A tyrosine in a loop, flanked by helices rich in charged side chains, marked the chosen site on the target, a DUF1904 domain-containing protein from Pseudomonadota. Every structure and binding outcome here came from computation rather than experiment.

Target sequence: MPVIKIFYSETLDAAVREQNETIQAGLEHMMREVLQADPAKCQVVFSCSTFVTPLPVYVDMQFRANEYRQGAVIETAMDKIVDVVGKALSTGIRIRAFAIDQSTLYARDVD

Starting 73-residue minibinder: PSDAEIRREAYEEAKAAFSRLKPSDGPYGREIAQASPEEKEQRVQKLAQYQYDAVKRRMEREASGGSPPSSAN

Folding the sequences together gives this model.
């Protein structure tokens, strides 16, 4: 964590295939610099869907809550996501950010 | 607001955010807690630039006649 999931309508699939490396690089850089995240724990996931509404892109960002990650930090992260993804795909975006309380987060990485 | 005001507010917000960052907030929290004052200032300036850019882009979107639809939240 953090994780940024980008759900997009299949009509954008060609644009996503062309732009996914640019988007991933911009969002990974943002997660490092804005969220102060460990690069080894950052994830960007692209998911193609038959139909995405009310806008053709839905972005779900989840991150571990702490006192740093609030207010202007979260707003800046969301604005950067909108700029990077919206510019690359020339489309409107619905975005939701979820701050996850550490006590409710259960996680494992299994090789 | 003027460009100078946007930059000043972005810097103050970034400085405040880093003052809340703790060693328990992961590897970067420990790294920053051990950083020199010069290194800390560089990180504050970098975050402030992100915040400044975000404000400017929001203003450009509003001037171009659109925001994403609001959620019910």
């Amino acid at each position: 964590m953090p994780v940024i999931k980008i759900f997009y309508s299949e009509t954008l699939d060609a644009a996503v295939r062309e732009q996914n490396e640019t988007i991933q690089a911009g969002l990974e850089h943002m997660m490092r610099e804005v969220l102060q995240a460990d690069p080894a724990k950052c994830q960007v996931v692209f998911s193609c869907s038959t139909f995405v509404t009310p806008l053709p892109v839905y972005v779900d960002m989840q991150f571990r809550a702490n006192e740093y990650r609030q207010g202007a930090v979260i707003e800046t992260a969301m604005d950067k996501i909108v700029d990077v993804v919206g510019k690359a795909l020339s489309t409107g975006i619905r975005i939701r950010a979820f701050a996850i309380d550490q006590s409710t987060l259960y996680a494992r990485d299994v090789d | 607001p003027s460009d100078a005001e946007i930059r000043r507010e972005a810097y103050e917000e970034a400085k405040a955010a880093f003052s809340r960052l703790k060693p328990s907030d992961g590897p970067y929290g420990r790294e920053i807690a051990q950083a020199s004052p010069e290194e800390k200032e560089q990180r504050v300036q970098k975050l402030a630039q992100y915040q400044y850019d975000a404000v400017k882009r929001r203003m450009e979107r509003e001037a171009s006649g659109g925001s994403p639809p609001s959620s019910a939240n």

The binder's helix 1 and the loop after it met target Tyr68, while helix 3 lay along the target's helices. Each variant was made from the best binder so far, called the template.

## Variant 1: positions 47 and 50

Judged against the template, L47Q with Y50A conferred greatly diminished predicted binding. In helix 3, Leu47 had touched target Val34 and Tyr68, while Tyr50 had hydrogen-bonded to target His29 and covered nearby side chains. The variant could not be placed reliably, plausibly because both edits removed nonpolar surface.

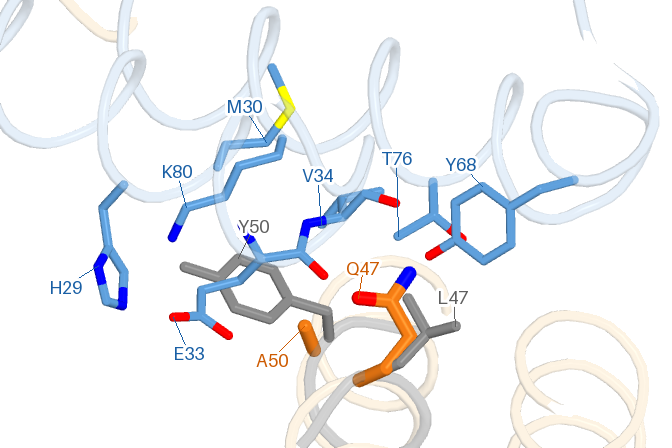
L47Q and Y50A on the earlier pose near target His29, Val34 and Tyr68, with old side chains gray, new ones orange and target residues blue. Throughout, dashed lines are the polar contacts of just the one model drawn; only those that persist from model to model count as bonds in the text.

## Variant 2: positions 17 and 58

A17L and R58Q, when placed in the template, shifted predicted binding very unfavorably. Helix 1's Ala17 had rested against target Tyr68, and helix 3's Arg58 had paired with target Asp79. No dependable pose emerged; added bulk, lost charge or both could have been responsible.

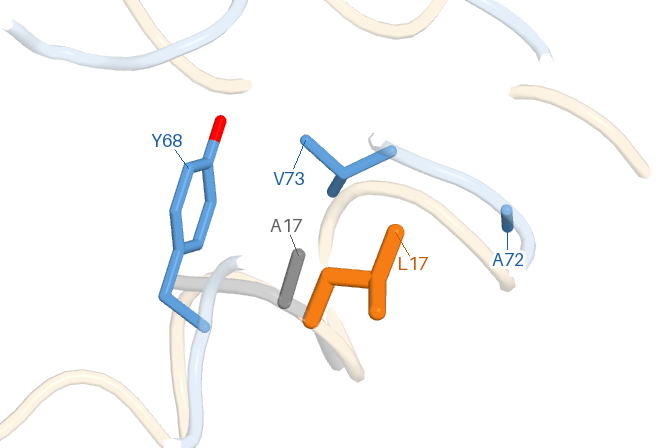
A17L beside target Tyr68, Ala72 and Val73.

## Variant 3: positions 51 and 58

Q51H and R58K made the design bind about the same in the model. The pose shifted: helix 3's position 51 traded target Thr76 for Ala72, and Lys58, though still positive, lost the bridge to target Asp79. A new salt bridge from binder Arg20 to target Glu67 may have compensated. The template stayed.

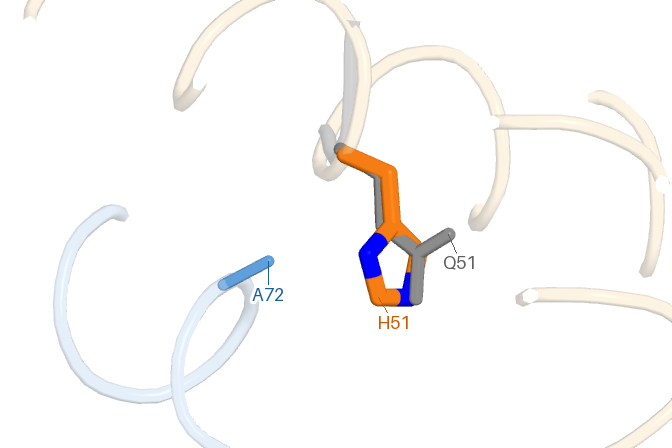
Q51H near target Ala72, with the old binder laid onto the new pose.

## Variant 4: positions 50 and 54

Against the template, Y50W with A54H conferred little change in predicted binding, and neither was kept. In helix 3, Trp50 preserved tyrosine's packing but not its hydrogen bond to target His29. Binder His54 reached target Glu75, while binder Arg58 lost its salt bridge, so gains and losses perhaps cancelled.

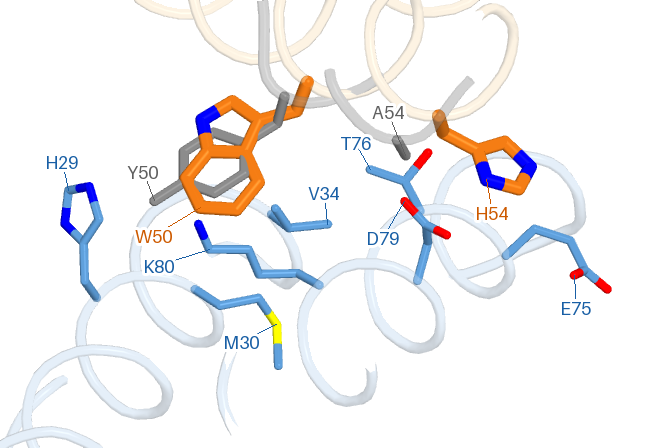
Y50W and A54H near target His29, Glu75 and Lys80.

## Variant 5: positions 20 and 21

Introducing R20W and L21M shifted modelled binding unfavorably. Helix 1's Arg20 had hydrogen-bonded to the backbone of target Glu67 and Tyr68, and the binder's loop residue Leu21 had touched that tyrosine. Tryptophan may have poorly replaced arginine's flexible donor group, though the new pose was uncertain.

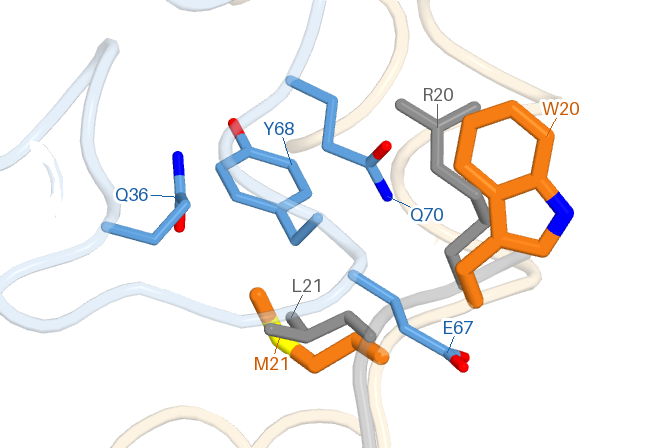
R20W and L21M beside target Glu67 and Tyr68.

## Variant 6: positions 22 and 47

K22T and L47D were predicted to make the design bind far worse. The binder's loop residue Lys22 had only grazed target Glu67. A charge replacing leucine against target Val34 and Tyr68 therefore seemed the likelier cause, but no reliable pose confirmed it.

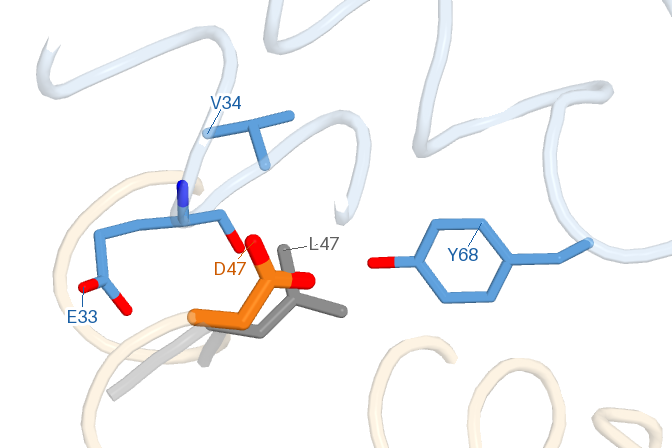
L47D on the earlier pose, near target Glu33, Val34 and Tyr68.

## Variant 7: positions 18 and 47

Compared with the template, F18L with L47N conferred much weaker predicted binding. Helix 1's Phe18 had contacted target Gln36 and Tyr68, sharing the tyrosine with binder Leu47. The pose became uncertain, perhaps because polar asparagine suited this patch poorly, although the edits were not separated.

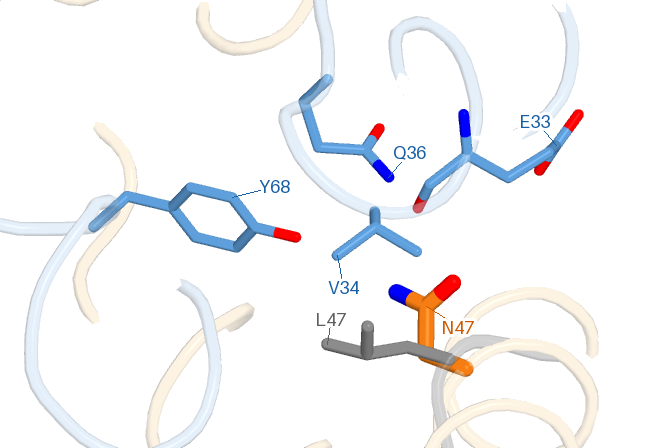
L47N on the earlier pose, near target Val34, Gln36 and Tyr68.

## Variant 8: positions 57 and 58

R57L and R58Y, placed in the template, shifted computed binding sharply for the worse. These helix 3 arginines had formed salt bridges with target Asp83 and Asp79, respectively. Neutral replacements could not, which may explain why no trustworthy pose was found.

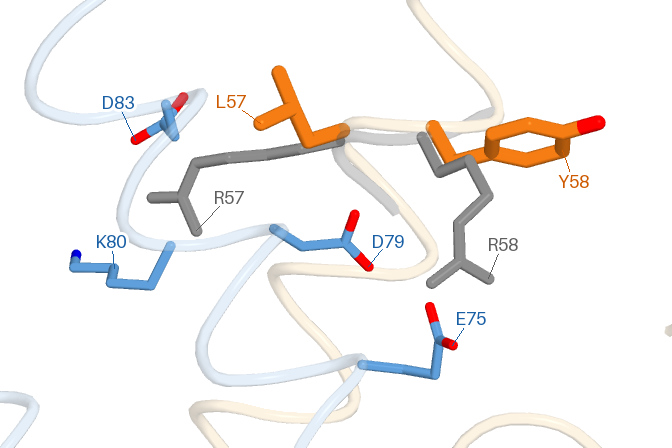
R57L and R58Y on the earlier pose, near target Asp79 and Asp83.

## Variant 9: positions 17 and 28

A17V and Y28T made the design bind worse in the model. Binder Ala17 had met target Tyr68, and helix 2's Tyr28 had lain against target Gln36 and Pro39. The new placement was unresolved. Both replacements branch near the backbone, which helices tend to disfavor.

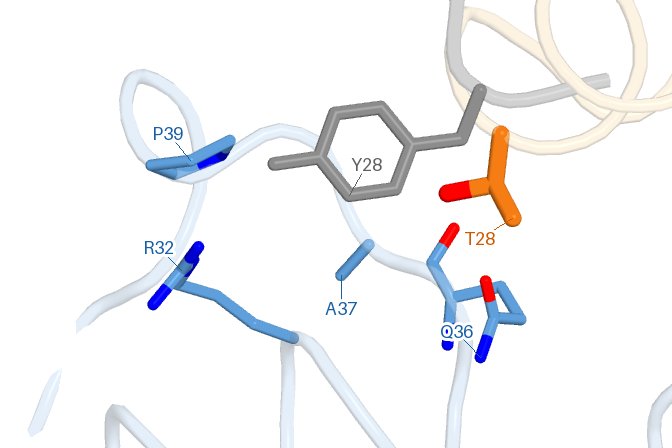
Y28T on the earlier pose, near target Gln36 and Pro39.

## Variant 10: positions 50 and 69

Judged against the template, Y50E with P69F conferred greatly improved predicted binding. Binder Glu50 kept the hydrogen bond to target His29 and added a salt bridge to target Lys80, suggesting that a complementary charge could replace a ring. In the binder's tail, Phe69 reached target Gly86 and Thr91, where proline had made no lasting contact. Either edit could have contributed, and both entered the template.

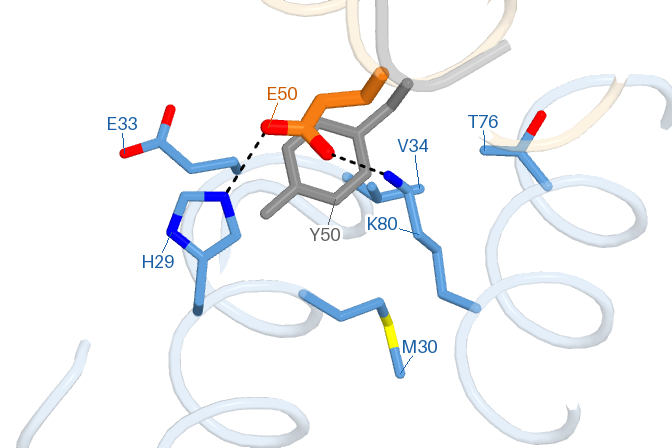
Y50E among target His29, Glu33, Val34 and Lys80.

## Variant 11: positions 18 and 51

F18L and Q51I shifted the template's predicted binding favorably, and both were kept. Binder Leu18 retained target Tyr68 but released Gln36. Binder Ile51 met target Thr76 as glutamine had, perhaps suiting its methyl group better. Since F18L was tolerated here, L47N became the stronger suspect in variant 7.

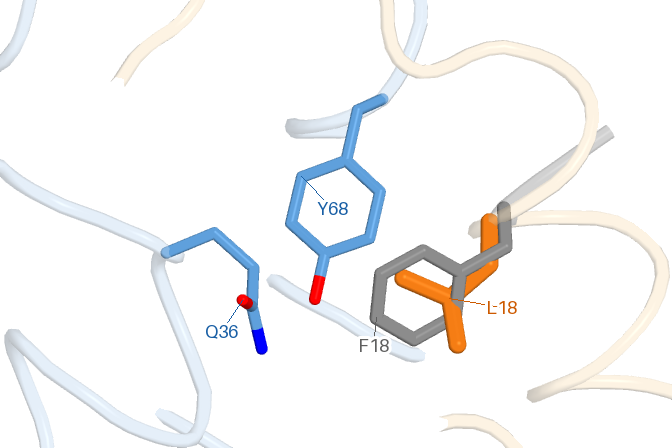
F18L beside target Gln36 and Tyr68.

## Variant 12: positions 28 and 69

Y28M and F69Y made the design bind better in the model, giving a new template. Binder Met28 preserved the contact with target Gln36, whereas Tyr69 in the tail lost phenylalanine's contacts, by then with target Ser90, Thr91 and Gly92. These changes did not explain the gain.

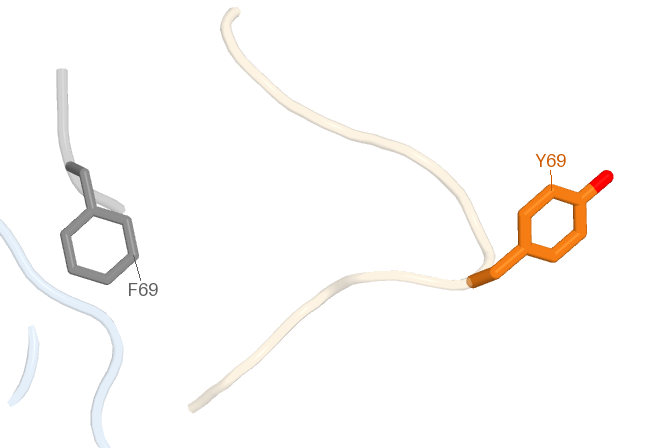
F69Y, with the old binder laid onto the new pose and no target residue close enough to draw.

## Variant 13: positions 17 and 58

Relative to the template, A17L with R58E conferred greatly diminished predicted binding. Binder Leu17 additionally reached target Val73, but Glu58 lost arginine's bridge to target Asp79 and may have been repelled by it. Binder Arg20 also lost its hydrogen bond to target Glu67, and binder Lys46 its bridge to target Glu33.

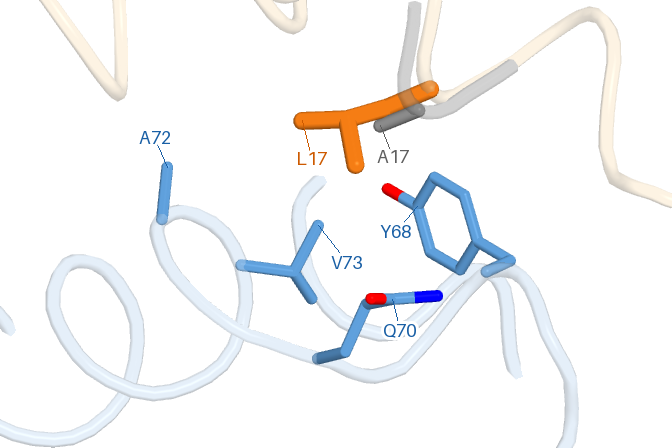
A17L near target Tyr68 and Val73.

## Variant 14: positions 25 and 51

D25E and I51L, when placed in the template, shifted predicted binding very unfavorably. The binder's loop residue Glu25 added a hydrogen bond to its target neighbor Asn66, and binder Leu51 still touched target Thr76. A salt bridge from binder Lys22 to target Glu67 disappeared, but the contacts hardly explained so large a loss.

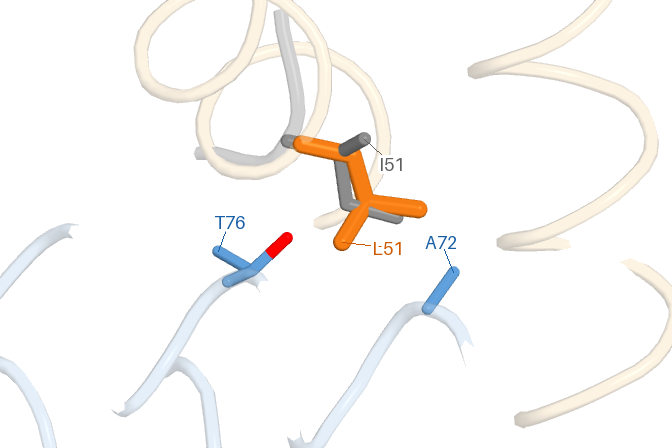
I51L beside target Ala72 and Thr76.

## Variant 15: positions 32 and 69

I32F and Y69P were predicted to make the design bind better, and both were carried forward. Neither position, in helix 2 and the tail respectively, consistently touched the target before or after. Binder Arg43 gained a hydrogen bond to target Gln36, so the effect may have been indirect.

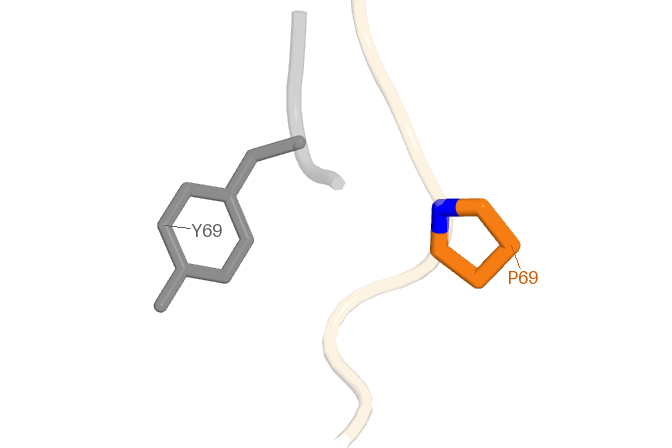
Y69P, with the old binder laid onto the new pose and no target residue within drawing range.

## Variant 16: positions 17 and 20

Judged against the template, A17W with R20K conferred diminished predicted binding. Binder Trp17 spread from target Tyr68 to Ala72, Val73 and Thr76, yet binder Leu18 and Leu47 lost that tyrosine, possibly through crowding. Binder Lys20 also lacked arginine's hydrogen bond to the backbone of target Glu67.

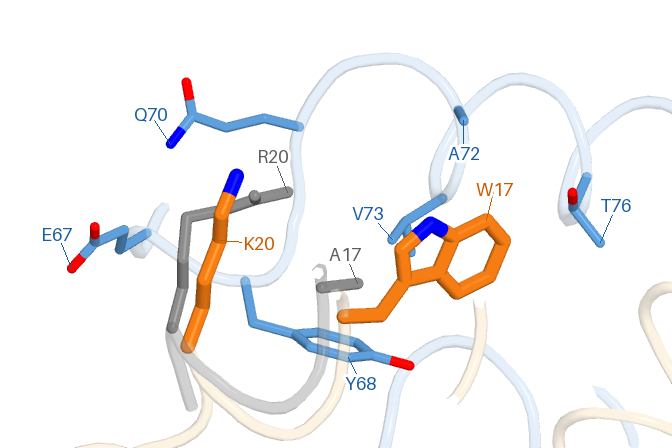
A17W and R20K near target Glu67, Tyr68, Val73 and Thr76.

## The resulting design

Variant 15 was the best overall, with far better predicted binding than the start and a confidently modelled interface. It carried F18L, Y28M, I32F, Y50E and Q51I, with position 69 back to proline.

Final sequence: PSDAEIRREAYEEAKAALSRLKPSDGPMGREFAQASPEEKEQRVQKLAQEIYDAVKRRMEREASGGSPPSSAN

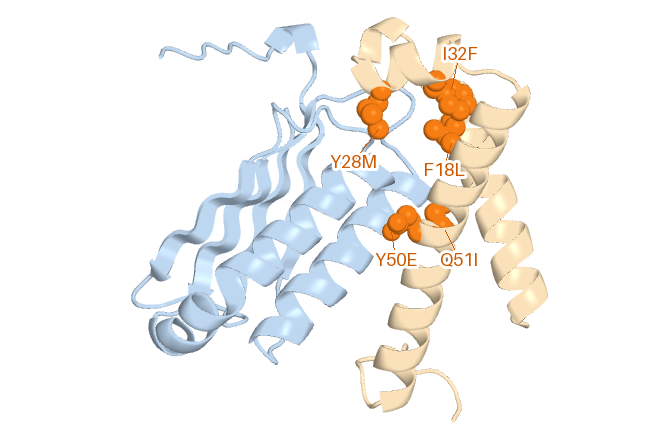
The final complex, with the target pale blue, the binder pale orange and side chains that differ from the start as orange spheres.

Because edits came in pairs, the preferences of single positions remained inferences. Around target Tyr68, the predictions favored a small Ala17 and nonpolar Leu18, Leu21 and Leu47 on the binder, with Arg20 bonding to the neighboring target backbone. Along helix 3, they favored Glu50 facing target His29 and Lys80, Ile51 against target Thr76, and positive Lys46 and Arg58 opposite target Glu33 and Asp79. Binder Met28 and Arg43 engaged target Gln36.

The predictions disfavored variants with a polar residue at binder position 47, extra bulk at 17, a replacement for Arg20, or no positive charge at 58. Even the conservative pairing of D25E and I51L was one to avoid.